# Mutating a nanobody against a pentatricopeptide repeat protein

The target is a pentatricopeptide repeat-containing protein from Pentapetalae.

Target sequence: MKQVVQKARLTPRPVIVMKVMATLRANREIWKAVELIEFLERKGIPVGFESYELVVEGCLECCEYVLTGKVIVAMTERGFIPYIRVRQKVVEGLVNVNEFKLAYSVRESFAELGS

Starting nanobody (VHH), numbered sequentially along the chain: QVQLQESGGGLVQAGGSLRLSCAASEHSLSIYAVGWFRQAPGKEREFVAAIRWYDGSTYYADSVKGRFTISRDNAKRTQYLQMSSLKPEDTAVYYCAAKHGSRNVPAAENYDYWGQGTQVTVSS

Co-folded model of the target and the binder:
């Protein structure tokens, strides 16, 4: 994906981006998935809710709670609302690993979406 | 792909100081920590220091606590190892490394990217 966008200056269709993210999640390559989101956004290519959701679920499956919290903050800054189950699991995971400041930031992101 | 480049190694007298630098080719939320390992001839590679990229929390091996300081400059994608009160037993090749996963920061097998190494030699 990155080489095609960079070399051919193509804008990938959202469904292709989502399929790539699903493959990266299935293969436990969550760090590559996060890097792909960052690459696409630097190029001005919009990344949709479904792709963020796939990556967040993948991060949770790998028990990478700090990474999950960081992606969720980015996700909510884009105006996307993670599912309640995802929010509960990431906050619980962050608390369990003594990441209280990031857990608070994740909770604050959801409170700001509540009106 | 992240590439790491070390600099700042050399020869120094015991009691002296050196600063090692490690520049990363790119930055990502996916990188949990960056750090330094060292290997003396005939010995196992050992953990020296690491810094957590998210919040700057630091980890040190007991053998270097109080003498070495790790720091970062996010704008330059660079981390530094300030080595002070150097001893002959600090002589080794020093490797910069970076890791994705959050588990077991001192464990070398959990690091995903490695620099080429820089020689530090401390003479008496």
């Amino acid at each position: 994906m990155k080489q095609v966008v960079q070399k051919a200056r193509l804008t990938p269709r959202p469904v292709i981006v989502m399929k790539v993210m699903a493959t990266l999640r299935a293969n436990r390559e969550i760090w590559k998935a996060v890097e792909l989101i960052e690459f696409l956004e630097r190029k001005g290519i919009p990344v949709g809710f479904e792709s963020y959701e796939l990556v967040v679920e993948g991060c949770l499956e790998c028990c990478e709670y700090v990474l999950t919290g960081k992606v969720i903050v980015a996700m909510t800054e884009r105006g996307f609302i993670p599912y309640i189950r995802v929010r509960q699991k990431v906050v619980e995971g962050l608390v369990n690993v003594n990441e209280f400041k990031l857990a608070y930031s994740v909770r604050e992101s959801f409170a700001e979406l509540g009106s | 792909q992240v590439q790491l480049q070390e600099s700042g190694g050399g020869l120094v007298q015991a009691g002296g100081s050196l600063r090692l630098s490690c520049a990363a080719s790119e930055h990502s939320l996916s990188i949990y920590a960056v750090g330094w390992f060292r290997q003396a001839p005939g010995k196992e590679r050992e953990f020296v220091a690491a810094i957590r990229w998210y919040d700057g929390s630091t980890y040190y091996a007991d053998s270097v606590k109080g003498r070495f300081t790790i720091s970062r400059d996010n704008a330059k994608r660079t981390q530094y190892l300030q080595m002070s009160s150097l001893k002959p037993e600090d002589t080794a090749v020093y490797y910069c490394a970076a890791k994705h996963g959050s588990r077991n920061v001192p464990a070398a097998e959990n690091y995903d990217y490695w620099g080429q190494g820089t020689q530090v030699t401390v003479s008496s």

All structures here are computer models, and all effects on binding are predicted from them rather than measured.

## 1. S102→E

The starting design is the first reference. Its S102, in CDR3, hydrogen-bonds to target E64 through both backbone and side chain, and is mutated to glutamate.

Predicted affinity is higher, and this variant becomes the reference. E102 keeps the backbone bond, rests against target E64 and V66, and hydrogen-bonds to the backbone of target Y65 and V66. Binder R103 also gains a bond to the backbone of target C63. Backbone NH groups at the start of a helix suit a carboxylate, which probably outweighs repulsion from target E64.

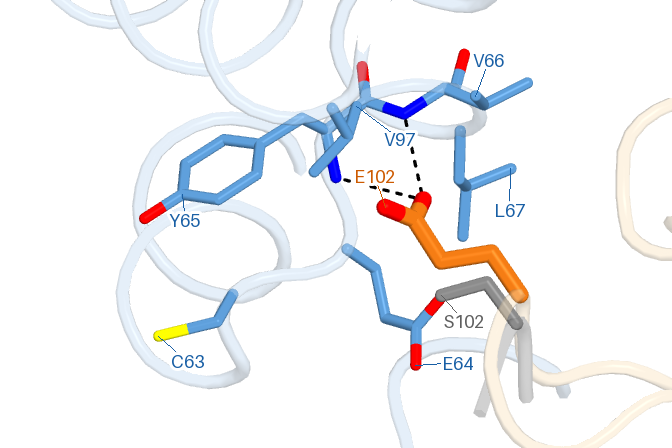
S102→E beside target E64, Y65 and V66, with the old side chain in gray, the new one in orange and target residues in blue. Throughout, dashed lines are the polar contacts of just the one model drawn; a bond that most other predictions lack is treated as absent in the text.

## 2. Y32→N and Y113→H

Two binder tyrosines change: Y32 in CDR1, which lies against target V66, and Y113 in CDR3, which grazes target E35.

The pair is predicted to be severely damaging and is dropped. The model cannot place the nanobody reliably, so there are no new contacts to read. Losing aromatic cover over the valine is a plausible cause, but the two mutations are not separated.

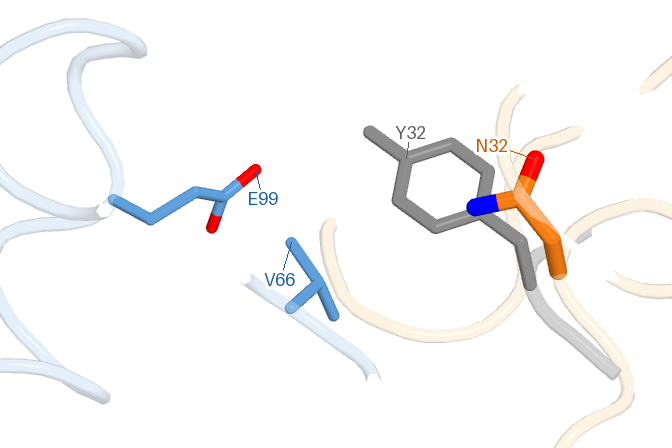
Y32→N with target V66 and E99.

## 3. Y54→S

In CDR2, serine replaces Y54, whose ring contacts target V66, K70 and L102.

Predicted affinity is much lower, so the tyrosine stays. S54 makes only marginal contact with target E99. Serine is probably too small to cover the nonpolar surface under the ring, and it supplies no strong interaction in exchange.

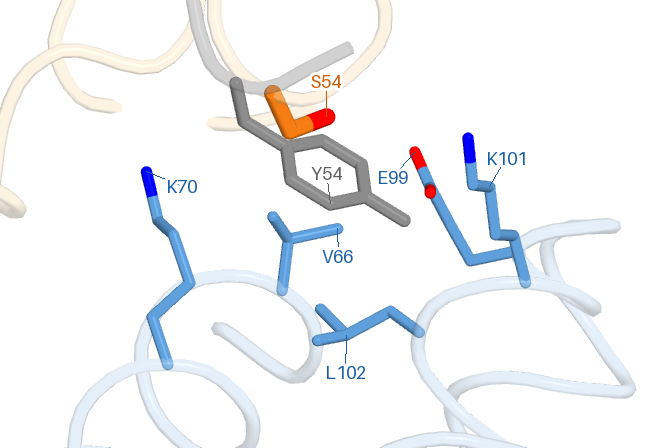
Y54→S with target V66, K70, E99 and L102.

## 4. L29→W and R103→M

Binder L29, in CDR1, sits against target E38 and K70 and hydrogen-bonds to both through its backbone. It becomes tryptophan, while binder R103, bonded to the backbone of target C63, becomes methionine.

This variant underperforms the reference in silico by a wide margin and yields no dependable binding geometry. Tryptophan may be too bulky to let CDR1 keep its backbone bonds, although losing the arginine could also matter.

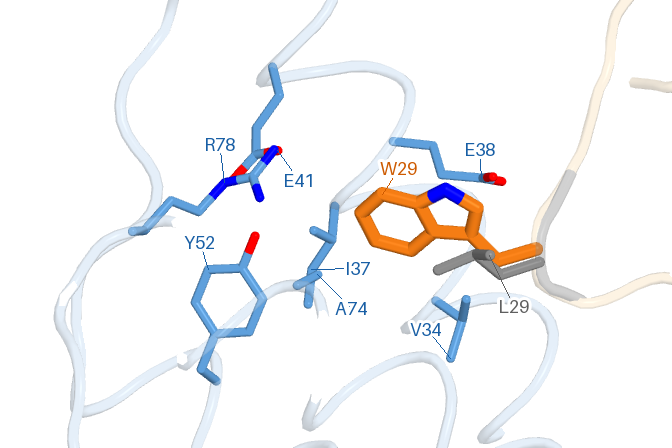
L29→W with target V34, I37, E38 and A74.

## 5. G101→R and E102→R

Two arginines enter CDR3. They replace G101, which brushes target W31 and E64, and E102, which bonds to target E64 and the backbone of Y65 and V66.

The predicted effect is strongly negative, and neither is kept. R101 lies against target W31, but R102 only skims target V97, and binder R103 loses its bond to target C63. The vanished glutamate bonds are a likely cause, though glycine's flexibility may also be missed.

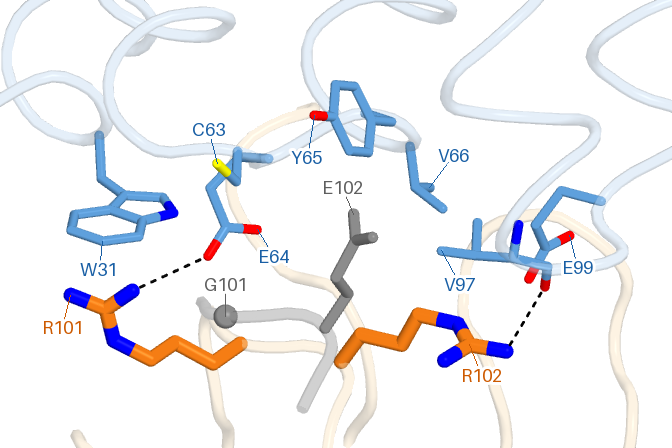
G101→R and E102→R with target W31, E64, V66 and V97.

## 6. S30→K and E102→Y

Lysine replaces S30 of CDR1, which contacts target W31 and hydrogen-bonds to target E35. Tyrosine replaces binder E102, the partner of target E64, Y65 and V66.

Predicted affinity falls far below that of the reference, with no trustworthy arrangement of the complex. Tyrosine cannot mimic a carboxylate, and lysine may be too long for the serine's place despite the acidic neighbor. Either could be responsible.

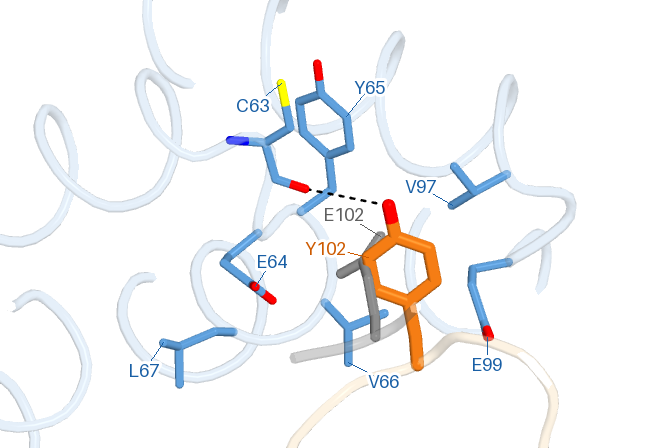
E102→Y with target E64, Y65, V66 and V97.

## 7. R52→Y

Binder R52, in CDR2, forms a salt bridge with target E99 and is mutated to tyrosine.

This single mutation is predicted to be highly damaging, so arginine is retained. The variant's position on the target is uncertain. A neutral ring cannot form the salt bridge, and removing the positive charge may also leave the repulsion between binder D55 and target E99 uncompensated.

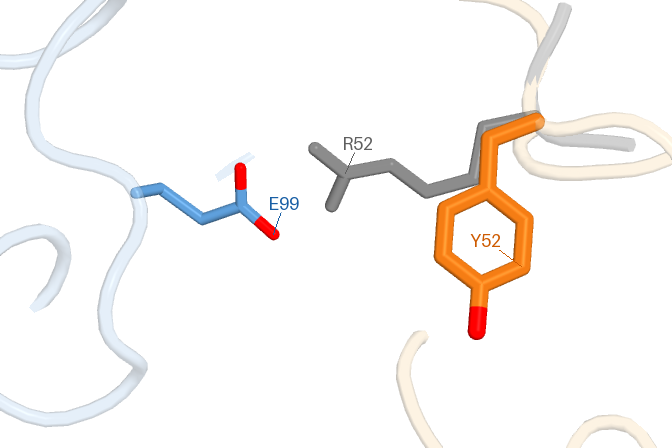
R52→Y with target E99.

## 8. I31→G and Y54→L

Glycine replaces I31 of CDR1, whose backbone hydrogen-bonds to target K70. Leucine replaces binder Y54 against target V66, K70 and L102.

The variant greatly underperforms the reference in silico, and the model finds no convincing way to dock it. Glycine could still make the backbone bond but may loosen the loop, while leucine may fit less well than a flat ring. Their separate effects are unknown.

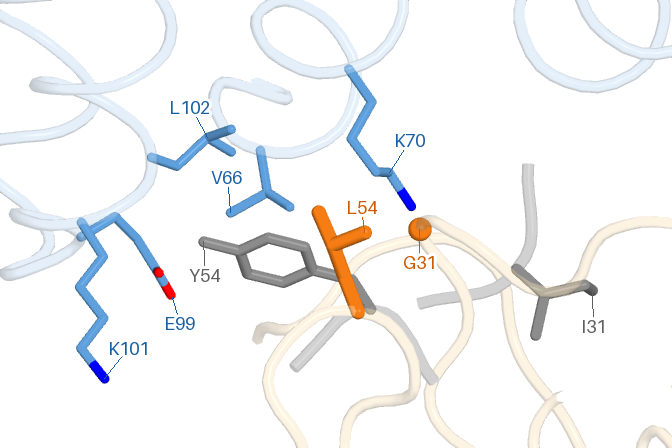
I31→G and Y54→L, laid onto the reference's pose, with target V66, K70 and L102.

## 9. L29→I and Y54→F

Binder L29, against target E38 and K70, becomes its isomer isoleucine. Binder Y54, against target V66, K70 and L102, becomes phenylalanine.

The pair is predicted to be tolerated, with essentially no change, and the reference stays. I29 keeps both backbone bonds and contacts target V34, K70 and V71, while F54 still covers target V66 and K70. Binder S30 loses its packing against target E35, and binder R103 its bond to target C63. Similar shapes seem to preserve the fit, and the tyrosine hydroxyl appears dispensable in this combination.

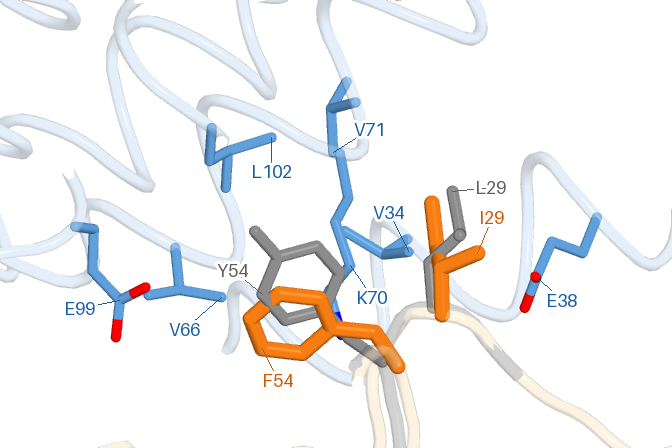
L29→I and Y54→F with target V34, V66, K70 and V71.

## 10. E102→R

Arginine again replaces binder E102, which bonds to target E64, Y65 and V66, this time with binder G101 intact.

Predicted affinity is far lower, and glutamate stays. No reliable complex emerges. Although arginine looks complementary to target E64, its side chain cannot accept hydrogen bonds from backbone NH groups. The target's backbone therefore seems to matter more here than the nearest charge.

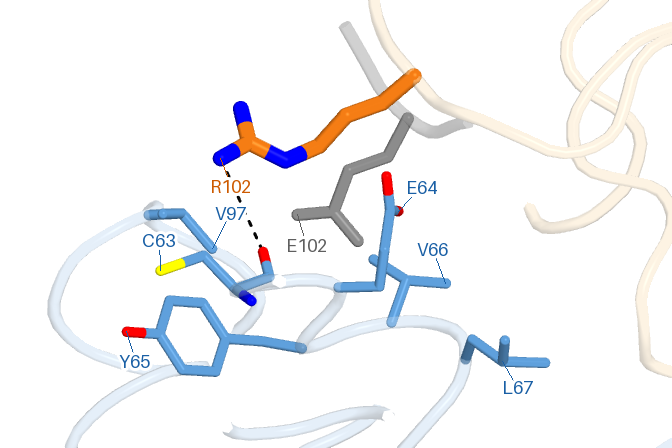
E102→R with target C63, E64, Y65 and V66.

## 11. L29→Y

Tyrosine takes the place of binder L29, which nestles against target E38 and K70 and bonds to both through its backbone.

The predicted effect is sharply negative, and the mutation is discarded. The model offers no credible binding mode. Taken with the tryptophan and isoleucine variants, this suggests a site with room for a medium aliphatic side chain but not a large aromatic one.

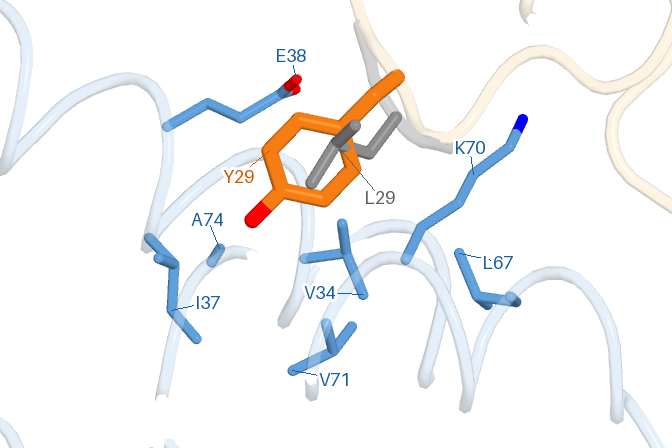
L29→Y with target V34, E38, K70 and V71.

## 12. S28→P and Y54→D

Proline replaces S28 of CDR1, which hydrogen-bonds to target E38. Aspartate replaces binder Y54, which covers target V66, K70 and L102.

This variant outperforms the reference in silico and takes its place. P28 rests on target E35, and D54 lies against target K70 and forms a salt bridge with it. Binder H100 and Y113 gain hydrogen bonds to target E35, and binder R103 gains one to the backbone of target C62.

The salt bridge may compensate for the missing ring in a way serine could not, and proline may stiffen CDR1 in a useful shape. Neither mutation is tested alone, so the gain belongs to the pair.

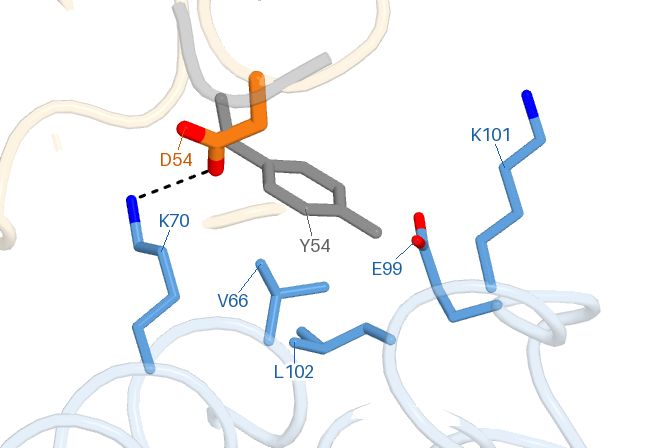
Y54→D with target V66, K70 and L102.

## 13. L29→P and R52→T

Binder L29 now contacts target V34, E38 and K70, with backbone bonds to the last two, and becomes proline. Binder R52, paired with target E99, becomes threonine.

Together they are predicted to be very damaging, and the reference stands. The model cannot settle on a placement. Proline lacks a backbone NH to donate to target E38, and threonine cannot form a salt bridge, so both mutations are suspects.

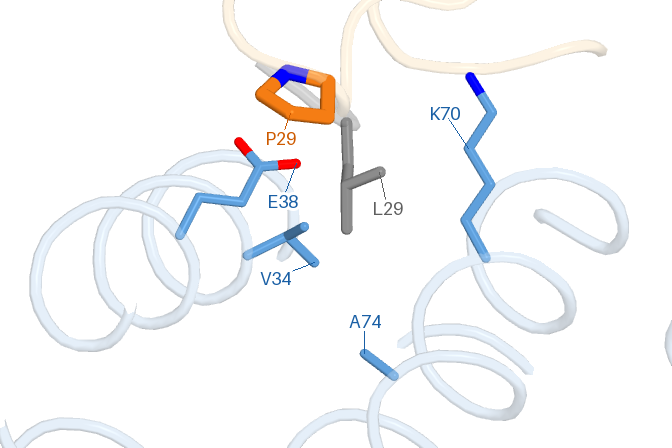
L29→P with target V34, E38 and K70.

## 14. N110→S and Y113→R

In CDR3, serine replaces N110, which lightly contacts target W31, and arginine replaces Y113, which hydrogen-bonds to target E35.

Predicted affinity is lower, and the pair is not carried forward. S110 has no consistent contact and R113 only grazes target E35, although binder S30 gains contact with target V34. The lost tyrosine bond may explain the decline, since the opposite charges do not form a salt bridge to replace it, but a contribution from position 110 cannot be excluded.

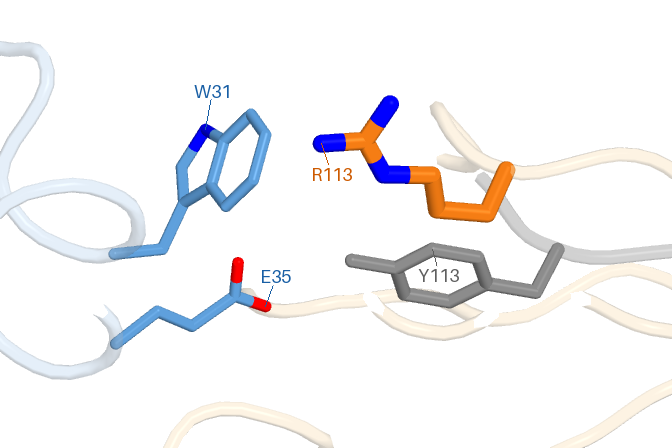
Y113→R with target W31 and E35.

## 15. E26→Q

E26, in CDR1, makes only glancing contact with target R42 and becomes glutamine.

The predicted effect is negative, so glutamate is retained. Q26 makes the same faint contact, and the contacts alone do not explain the result. One possibility is the loss of a longer-range attraction to the target's arginine.

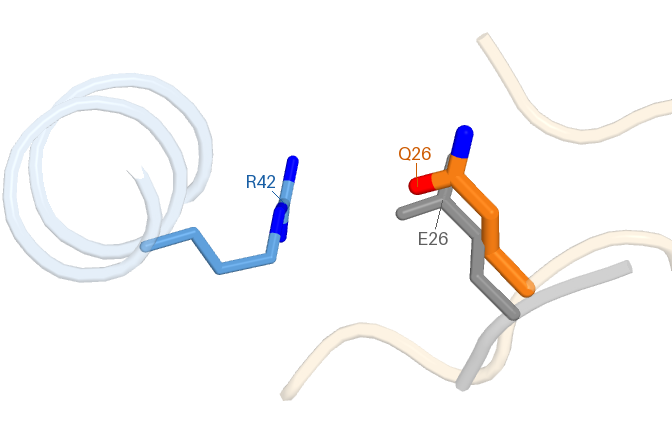
E26→Q with target R42.

## 16. P28→T and E102→S

Threonine replaces binder P28, which lies against target E35. Binder E102, which contacts and hydrogen-bonds to target E64, Y65 and V66, reverts to serine.

The variant underperforms heavily in silico and is set aside. T28 hydrogen-bonds to target E38, S102 keeps only its backbone bond to target E64, and binder H100 loses its bond to target E35. This agrees with the value of glutamate in variant 1, though removing the proline may add to the loss.

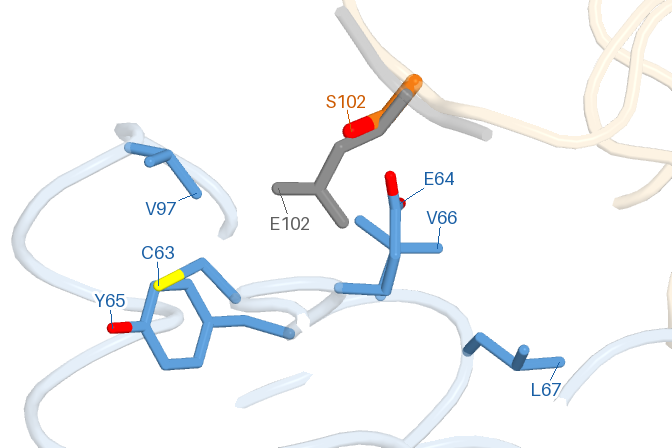
E102→S with target E64, Y65 and V66.

## The best design and what the predictions favor

Variant 12 is the best design overall, carrying S28→P, Y54→D and S102→E. Its predicted affinity is higher than that of the start, and its interface is modelled with moderate confidence.

Final sequence: QVQLQESGGGLVQAGGSLRLSCAASEHPLSIYAVGWFRQAPGKEREFVAAIRWDDGSTYYADSVKGRFTISRDNAKRTQYLQMSSLKPEDTAVYYCAAKHGERNVPAAENYDYWGQGTQVTVSS

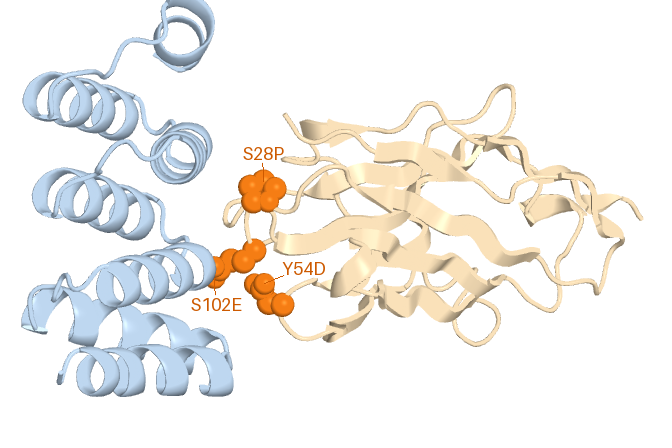
The whole final complex, with the target in pale blue, the binder in pale orange and the side chains that differ from the start as orange spheres.

In CDR3, the predictions favor glutamate at 102, where it can hydrogen-bond to the backbone of target Y65 and V66 despite the nearby target E64. In the final model, binder R103 forms a salt bridge with that E64 and bonds to the backbone of target C62 and C63. Binder H100 lies against target W31 and joins binder Y113 in bonding to target E35.

In CDR1, they favor a medium aliphatic residue at 29, with its backbone free to bond to target E38 and K70, and glutamate over glutamine at 26. Binder P28 and S30 meet target E35, and binder Y32 covers target V66, though none of these three is tested alone. In CDR2, they favor arginine at 52 opposite target E99. Position 54 appears to need a side chain that engages target K70, either an aromatic ring or, in the best combination, aspartate alongside binder P28.

The clearest substitutions to avoid are tyrosine at binder 29 or 52, serine at 54 and arginine at 102, each predicted to be severely damaging alone. The predictions also give no support to adding positive charge merely because the site is rich in glutamate: every variant that introduces lysine or arginine has lower predicted affinity.